The target is a single-stranded DNA-binding protein from Sphingomonadales: MSNTVHLTGRIGSDIGTFGNGNNGGCYFRFVTSKTKLVDNKPVKDANGYNETYDQWHNIKVFGGLAKAVANHKKKGERLYIRGELRYSTYEKGGDTHEKAEIVADEVEFL

The starting design is a helical minibinder of 66 residues: DSREERVLLRFQRRLAHDDDLQRAVRSLANARLSGDAKRRIRIAMEWRHGDDPEFLEEFDREFLEQ

Computed backbone of the complex, before any changes:
């Protein structure tokens, strides 16, 4: 059984941290973009750039890997992330909401 | 201090059930709330509620503004 997600994108928020040293972690929002295609051809915006679909992801990292990310990267910078997709649910106003997050097990600085 | 703590308590029910995130926010709140601590708490709120601009506006108004 496998649960693996591979993302290449940009850090979309400031990086938060929790815990201390080896028992801590970090978290940040992450954006991935995919070029829009019509009939297998890129769609251009008014400025001549490719239009994209942007998706936002919630990333959590633990331990020494989190230290490396938090110490060496910041908002706007690129990363490759491999991790496990996890879901949690919560109640708000009588409705059930889901929130996805990715717990990274590998990060490459790009 | 006391006002900021009451505001955080009110918003805690809207925090994610993520124990690590809640522990981080409580640790920052237990330390005397400085501008840096408030900024770090705001980062946590954006991580969980970044898709809810109404929530973030309410939080910013009640927690970060005078």
């Amino acid at each position: 059984m496998s649960n693996t997600v591979h993302l290449t994108g940009r850090i979309g928020s400031d990086i938060g941290t929790f815990g201390n040293g080896n028992n801590g972690g970090c978290y940040f929002r992450f954006v991935t973009s995919k070029t829009k295609l019509v009939d297998n051809k890129p769609v251009k915006d008014a400025n001549g750039y490719n239009e994209t679909y942007d998706q936002w992801h919630n990333i959590k990292v633990f331990g020494g890997l989190a230290k490396a990310v938090a110490n060496h990267k910041k908002k706007g910078e690129r990363l490759y992330i491999r991790g496990e997709l996890r879901y949690s649910t919560y109640e708000k106003g009588g409705d059930t909401h889901e929130k996805a997050e990715i717990v990274a097990d590998e990060v490459e600085f790009l | 201090d006391s006002r900021e703590e009451r505001v955080l308590l009110r918003f805690q029910r809207r925090l994610a059930h993520d124990d690590d995130l809640q522990r981080a926010v409580r640790s920052l709140a237990n330390a005397r709330l400085s501008g840096d601590a408030k900024r770090r708490i705001r980062i946590a709120m954006e991580w969980r509620h970044g898709d809810d601009p109404e929530f973030l506006e309410e939080f910013d108004r009640e927690f970060l503004e005078q």

The site consists of target strands and loops, with aromatic side chains among charged ones. The binder initially meets it through helix 3, whose Trp47 lies against target Tyr27, Phe28, Asn58, Lys60 and Glu101. In the next loop, binder Asp51 forms salt bridges with target Arg29 and Lys99, and binder Asp52 with target Lys92.

All structures and binding effects here are computed estimates, untested by experiment. Each mutant edits the best binder so far, called the parent.

## Mutant 1

Ala16Leu + His49Tyr: keep or toss, going by predicted binding?

Result: Keep; predicted binding improves greatly, and this becomes the parent.

Neither original residue holds a steady contact. Now Leu16, in helix 1, rests on target Tyr27, its backbone hydrogen-bonding to target Lys60. Tyr49, in helix 3, lies against target Tyr90 and Lys92 and hydrogen-bonds to the target's Glu91 backbone. Both larger side chains plausibly bury aromatic surface, but they arrive together and the binder shifts, so neither earns sole credit.

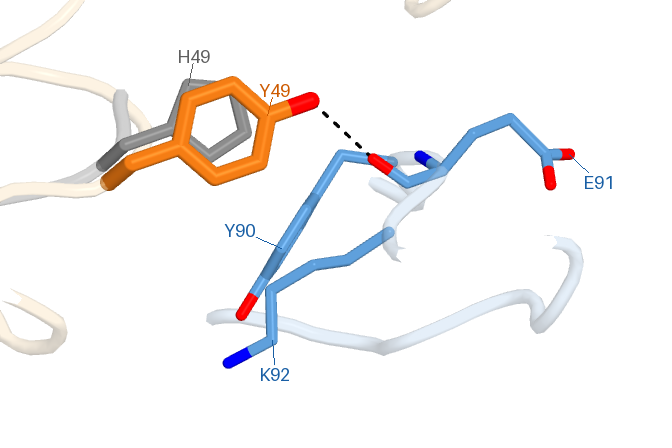
His49Tyr beside target Tyr90, Glu91 and Lys92, with the old side chain gray, the new one orange and target residues blue. The close-ups each come from a single predicted structure, whose polar contacts are dashed; the text counts only contacts that most of the models share.

## Mutant 2

If the binder carries Ala44Gly + Asp52His, is binding expected to strengthen?

Result: No, it is expected to weaken. The parent stays.

In helix 3, glycine gives up most of Ala44's contact with target Tyr27. In the loop, His52 hydrogen-bonds to target Tyr90 and touches target Lys92, but the salt bridge to that lysine disappears. Binder Gln12 and Leu16 also lose target Tyr27. Lost packing, lost charge pairing or a floppier helix could each contribute.

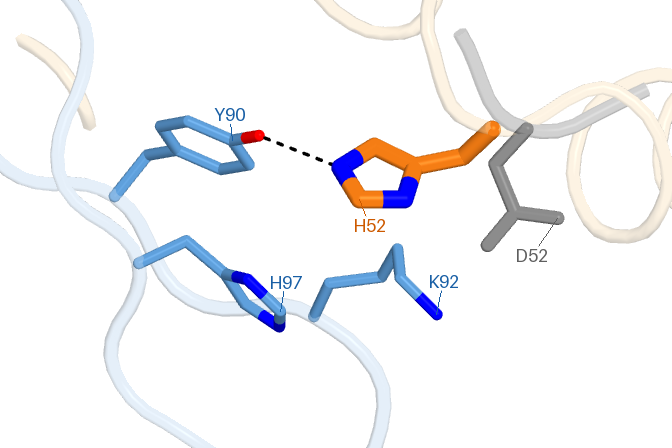
Asp52His with target Tyr90, Lys92 and His97.

## Mutant 3

What happens to modelled binding when the binder carries Arg48Gln?

Result: It stays about level, and the edit is not carried forward.

This helix 3 position keeps its contact with target Tyr90 and trades a hydrogen bond to target Ser88 for one to target Lys99. Binder Asp19 gains hydrogen bonds, while binder Asp51 loses its salt bridge to that lysine. Gains and losses may cancel.

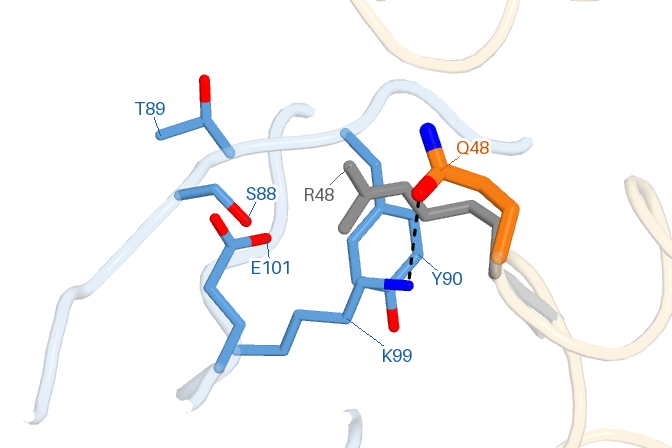
Arg48Gln among target Ser88, Tyr90, Lys99 and Glu101.

## Mutant 4

Is this binder improved by Ile43Ala + Trp47Val?

Result: It appears not; predicted binding worsens sharply. Both edits are dropped.

In the parent's helix 3, Ile43 touches target Asp14, while Trp47 packs broadly and hydrogen-bonds to the target backbone at Phe28 and Ile59. The mutant cannot be placed reliably, so its contacts are unknown. Removing so much bulk probably leaves the site underfilled, though the edits cannot be judged separately.

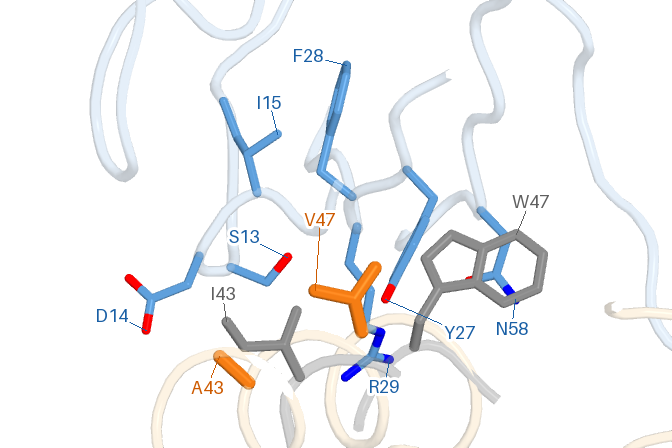
Ile43Ala + Trp47Val laid onto the parent's pose, near target Asp14, Tyr27, Phe28 and Asn58.

## Mutant 5

Is the Tyr49Phe mutant predicted to bind the target worse?

Result: Yes, worse. The parent keeps Tyr49.

Only a hydroxyl is removed, yet position 49 loses both its hydrogen bond to the backbone of target Glu91 and its packing against target Tyr90 and Lys92. Binder Arg48 also lets go of target Ser88. In this parent, the hydroxyl seems to hold the ring in place.

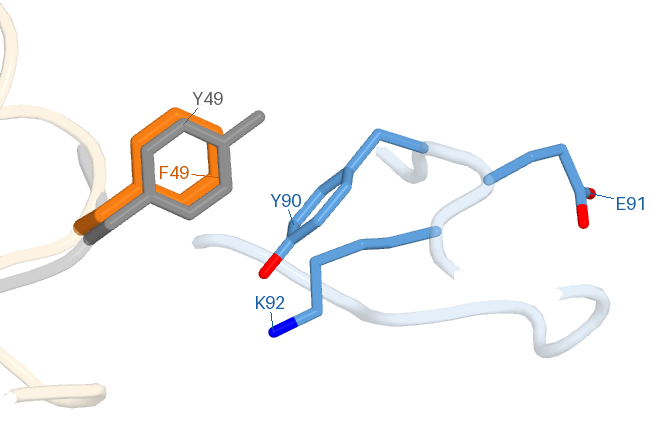
Tyr49Phe beside target Tyr90, Glu91 and Lys92.

## Mutant 6

His17Phe: keep or toss, as far as modelled binding goes?

Result: Keep; modelled binding improves, giving a new parent.

His17, in helix 1, only grazes target Phe18. Phe17 settles against target Phe18, Lys60 and Phe62. Two aromatic rings and the hydrocarbon stretch of a lysine make a greasy patch, which likely suits a nonpolar ring better than polar histidine.

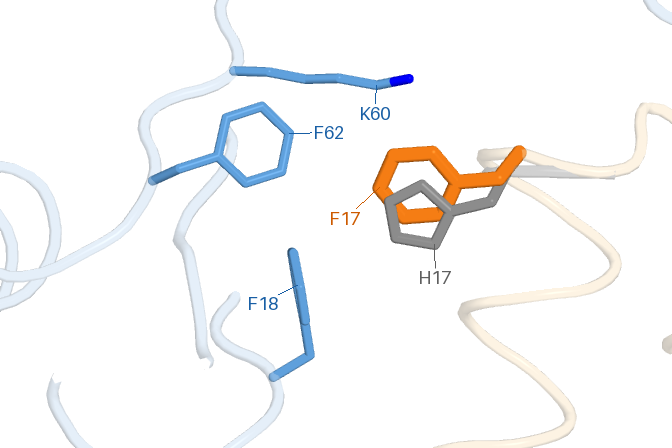
His17Phe with target Phe18, Lys60 and Phe62.

## Mutant 7

If this new parent carries Arg48Gln, does predicted binding get stronger?

Result: No, it is predicted to weaken greatly. Arg48 stays.

Arg48 hydrogen-bonds to target Ser88 and leans on target Tyr90, despite the nearby positive charge of target Lys60. Gln48 now merely brushes target Tyr90 and Lys99, without the replacement hydrogen bonds seen in mutant 3. That may be why an edit tolerated in one parent is costly in another.

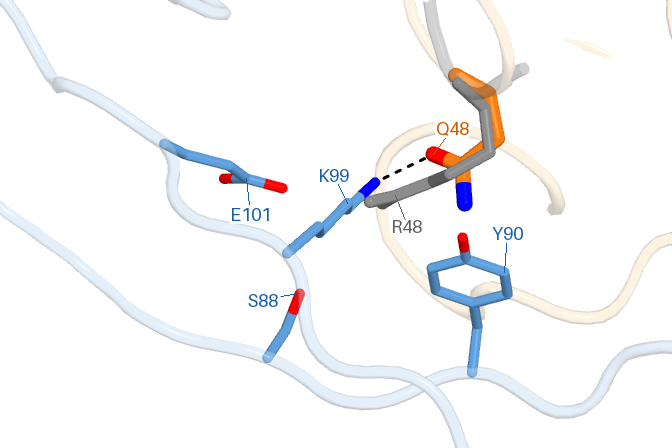
Arg48Gln near target Ser88, Tyr90, Lys99 and Glu101.

## Mutant 8

What happens to computed binding with Leu16Val + Phe17Leu?

Result: It deteriorates severely, and the parent stands.

These helix 1 neighbours cover target Tyr27, Phe18, Lys60 and Phe62 in the parent. The mutant yields no trustworthy bound arrangement. Losing the flat ring at binder position 17 while shortening its neighbour may leave too little to cover the patch, but this pair does not isolate the cause.

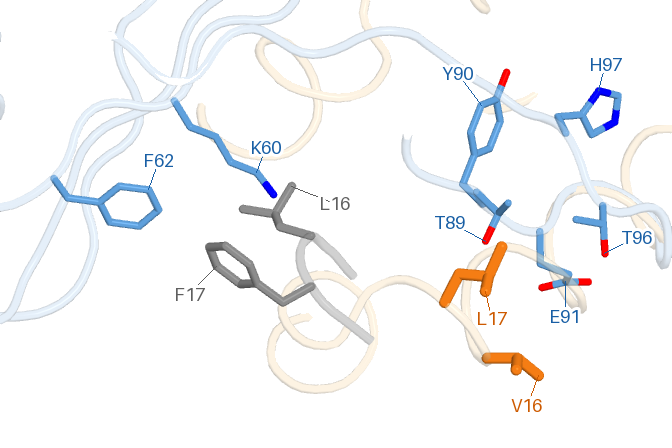
Leu16Val + Phe17Leu overlaid on the parent's pose, with target Lys60, Phe62, Tyr90 and Glu91.

## Mutant 9

Do Asp19Thr + Ile43Trp improve this binder?

Result: Apparently not; predicted binding is much worse, and neither edit is kept.

Loop residue Thr19 retains aspartate's contact with target Thr89, adds a hydrogen bond to its backbone and reaches target Tyr90. Trp43 extends from target Asp14 onto Ile15 and Gly16. However, binder Gln12 loses its hydrogen bond and packing with target Tyr27. The local gains do not explain the outcome; that more distant loss might.

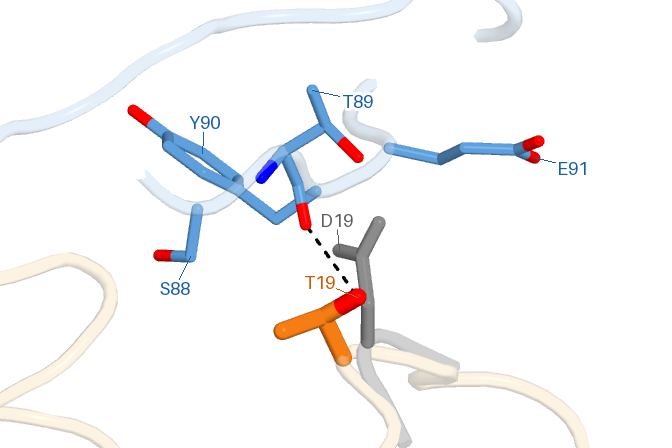
Asp19Thr beside target Ser88, Thr89, Tyr90 and Glu91.

## Mutant 10

Is the Trp47Tyr mutant expected to bind worse?

Result: No, it is expected to bind better, and it becomes the parent.

Tyr47 preserves the packing against target Tyr27, Phe28, Asn58, Ile59 and Lys60. It gives up tryptophan's hydrogen bonds to the target backbone and makes one to target Glu101. The new bond is a tempting explanation, but a smaller ring may simply fit better.

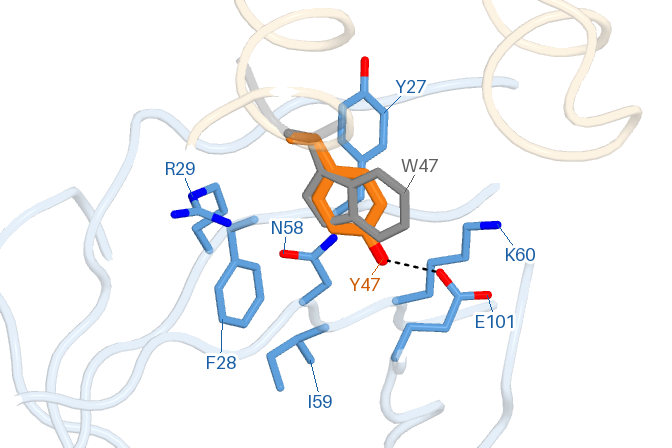
Trp47Tyr among target Tyr27, Phe28, Asn58, Lys60 and Glu101.

## Mutant 11

Leu16Ala + Tyr49Glu: keep or toss, on computed binding?

Result: Toss; computed binding worsens greatly.

Binder position 16 loses target Tyr27 and Lys60, position 49 loses target Tyr90 and Glu91, and the binder shifts, its Phe17 leaving target Phe18 for Tyr90. Alanine is probably too short to reach, while glutamate replaces a ring with a negative charge near the acidic target Glu91. Either could unsettle the interface.

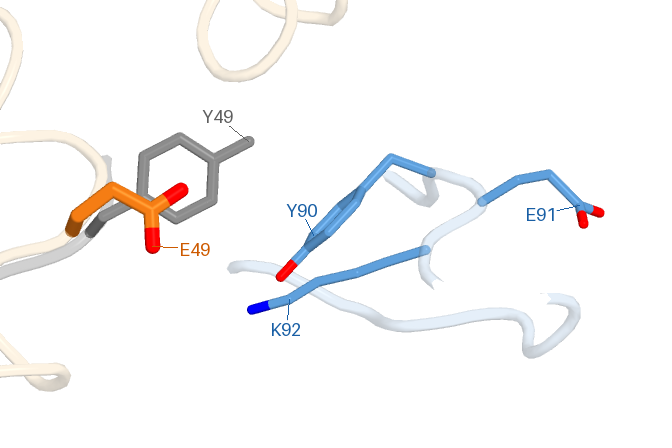
Tyr49Glu with target Tyr90, Glu91 and Lys92.

## Mutant 12

If the binder carries Tyr47Met, does modelled binding strengthen?

Result: No, it weakens drastically in the model. Tyr47 remains.

The parent's ring lies against target Tyr27, Phe28 and Asn58 through Lys60. With methionine, no dependable placement emerges. This single edit suggests that hydrophobicity is not enough here: a flexible chain lacks the broad, rigid face of an aromatic ring.

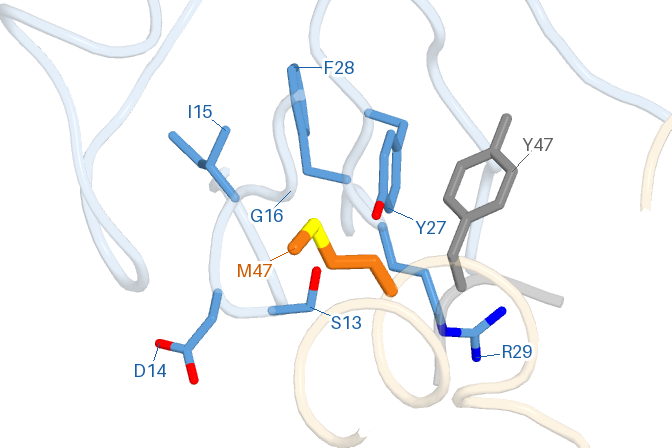
Tyr47Met superimposed on the parent's pose, near target Asp14, Tyr27, Phe28 and Arg29.

## Mutant 13

What does Tyr47Phe do to predicted binding?

Result: It stays roughly level, so the parent is unchanged.

Phe47 packs against the same target residues as tyrosine but lacks the hydrogen bonds to target Asn58 and Glu101. Binder Arg48 gains a salt bridge to that glutamate, perhaps compensating. Set beside the methionine mutant, this suggests that the ring matters much more than its hydroxyl.

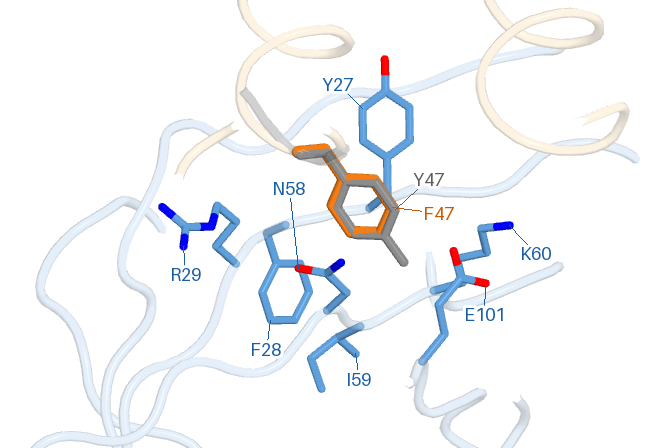
Tyr47Phe among target Tyr27, Phe28, Asn58, Lys60 and Glu101.

## Mutant 14

Is the binder improved by Leu16Tyr + Ala44Leu?

Result: It seems not; expected binding falls steeply, and both edits are discarded.

Tyr16 leaves target Tyr27 for target Phe18 and Lys60, while Leu44 touches target Tyr27 as alanine does. Binder Phe17 loses target Lys60 and Phe62, and binder Gln12 loses its hydrogen bond to target Tyr27. The added bulk may crowd out useful neighbours.

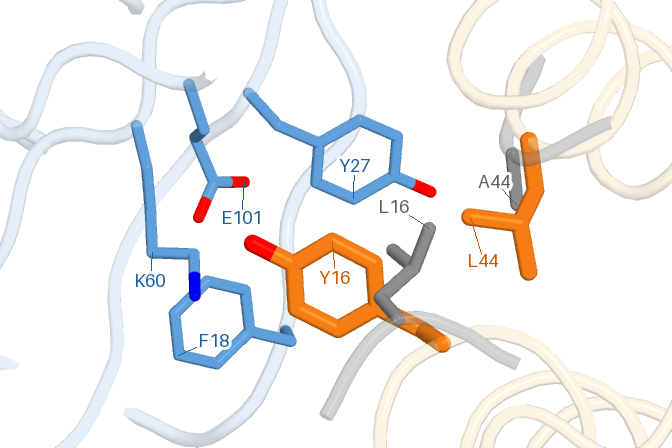
Leu16Tyr + Ala44Leu with target Phe18, Tyr27, Lys60 and Glu101.

## Mutant 15

Is the Gln12Ala + Arg40Met mutant predicted to bind worse?

Result: Yes, far worse. The parent stays.

Gln12, in helix 1, hydrogen-bonds to target Tyr27 and the backbone of target Thr17; alanine makes no lasting contact. Position 40, in helix 3, only skims the target with either side chain. Binder Phe17 also slips off target Lys60. The missing amide is a plausible cause, though an effect of Arg40Met cannot be excluded.

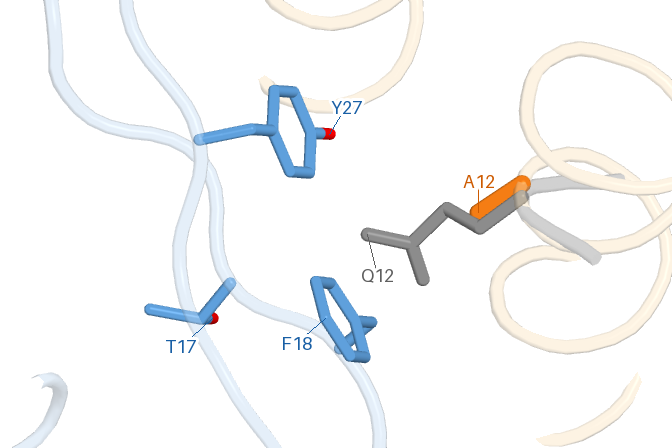
Gln12Ala beside target Thr17, Phe18 and Tyr27.

## Mutant 16

Leu16Val + Tyr49Phe: keep or toss, by predicted binding?

Result: Either. Predicted binding is about the same, and the parent is retained.

Val16 keeps leucine's contacts with target Tyr27 and Lys60, which casts suspicion on Phe17Leu in mutant 8. Phe49 again loses target Tyr90 and Glu91, this time with no clear net cost. A new salt bridge from binder Asp19 to target Lys99 may compensate, but the contacts do not settle it.

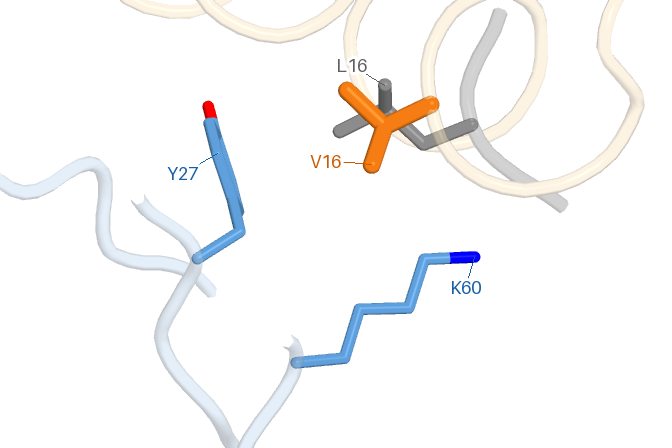
Leu16Val with target Tyr27 and Lys60.

## Mutant 17

If the binder carries Asp19Gly + Glu62Arg, is binding expected to get stronger?

Result: Yes, stronger binding is predicted, and both edits are kept.

Where Asp19 touches target Thr89, Gly19 instead forms a backbone-to-backbone hydrogen bond with target Glu91, and binder Tyr49 regains target Lys92. Glycine's flexibility may help the loop meet the strand. Binder position 62, in helix 4, has no steady contact before or after, though its charge reversal could act indirectly.

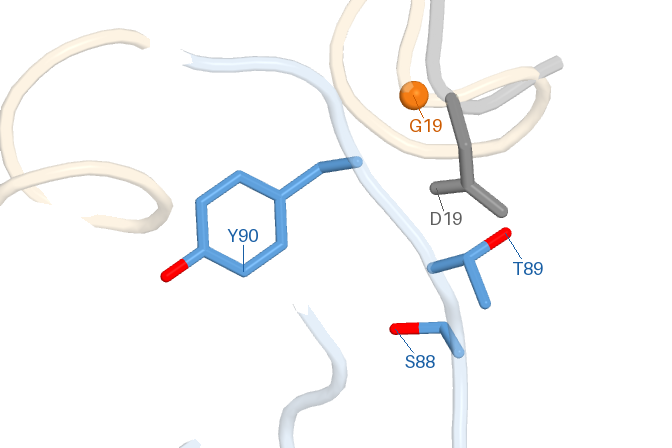
Asp19Gly beside target Ser88, Thr89 and Tyr90.

## What this target wants

The best design is mutant 17, predicted to bind far better than the start. It carries Ala16Leu + His17Phe + Asp19Gly + Trp47Tyr + His49Tyr + Glu62Arg: DSREERVLLRFQRRLLFDGDLQRAVRSLANARLSGDAKRRIRIAMEYRYGDDPEFLEEFDRRFLEQ

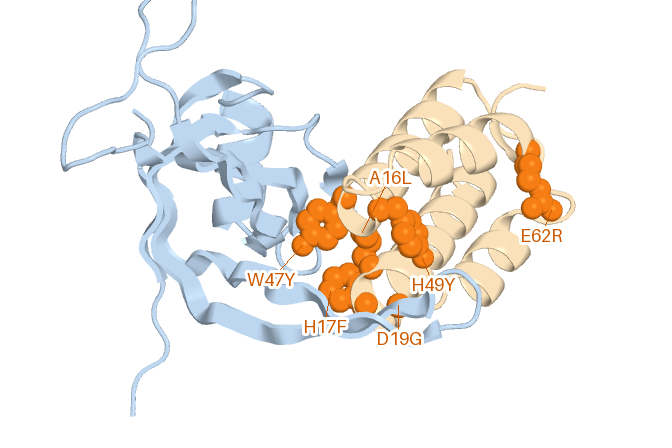
The whole final complex, with the target pale blue, the binder pale orange and side chains that differ from the start as orange spheres.

In binder helix 3, the predictions favor an aromatic ring at position 47, preferably tyrosine or phenylalanine, against target Tyr27, Phe28 and Asn58 through Lys60. Beside it, binder Arg48 and Tyr49 engage the target strand from Ser88 to Lys92, although the cost of replacing them depends on the surrounding sequence.

In binder helix 1, they favor a medium aliphatic residue at 16 against target Tyr27, phenylalanine at 17 against target Phe18 and Phe62, and probably a hydrogen-bonding glutamine at 12. In the binder's loops, the favored design has a flexible glycine at 19 and aspartates at 51 and 52 facing the target's positive charges.

The predictions argue against a nonaromatic residue at binder position 47. On the less certain evidence of paired edits, they also discourage alanine or tyrosine at 16, leucine at 17, glutamate at 49, and shrinking or enlarging 43 and 44. Across these models, added contacts are no sure gain when neighbouring residues lose theirs.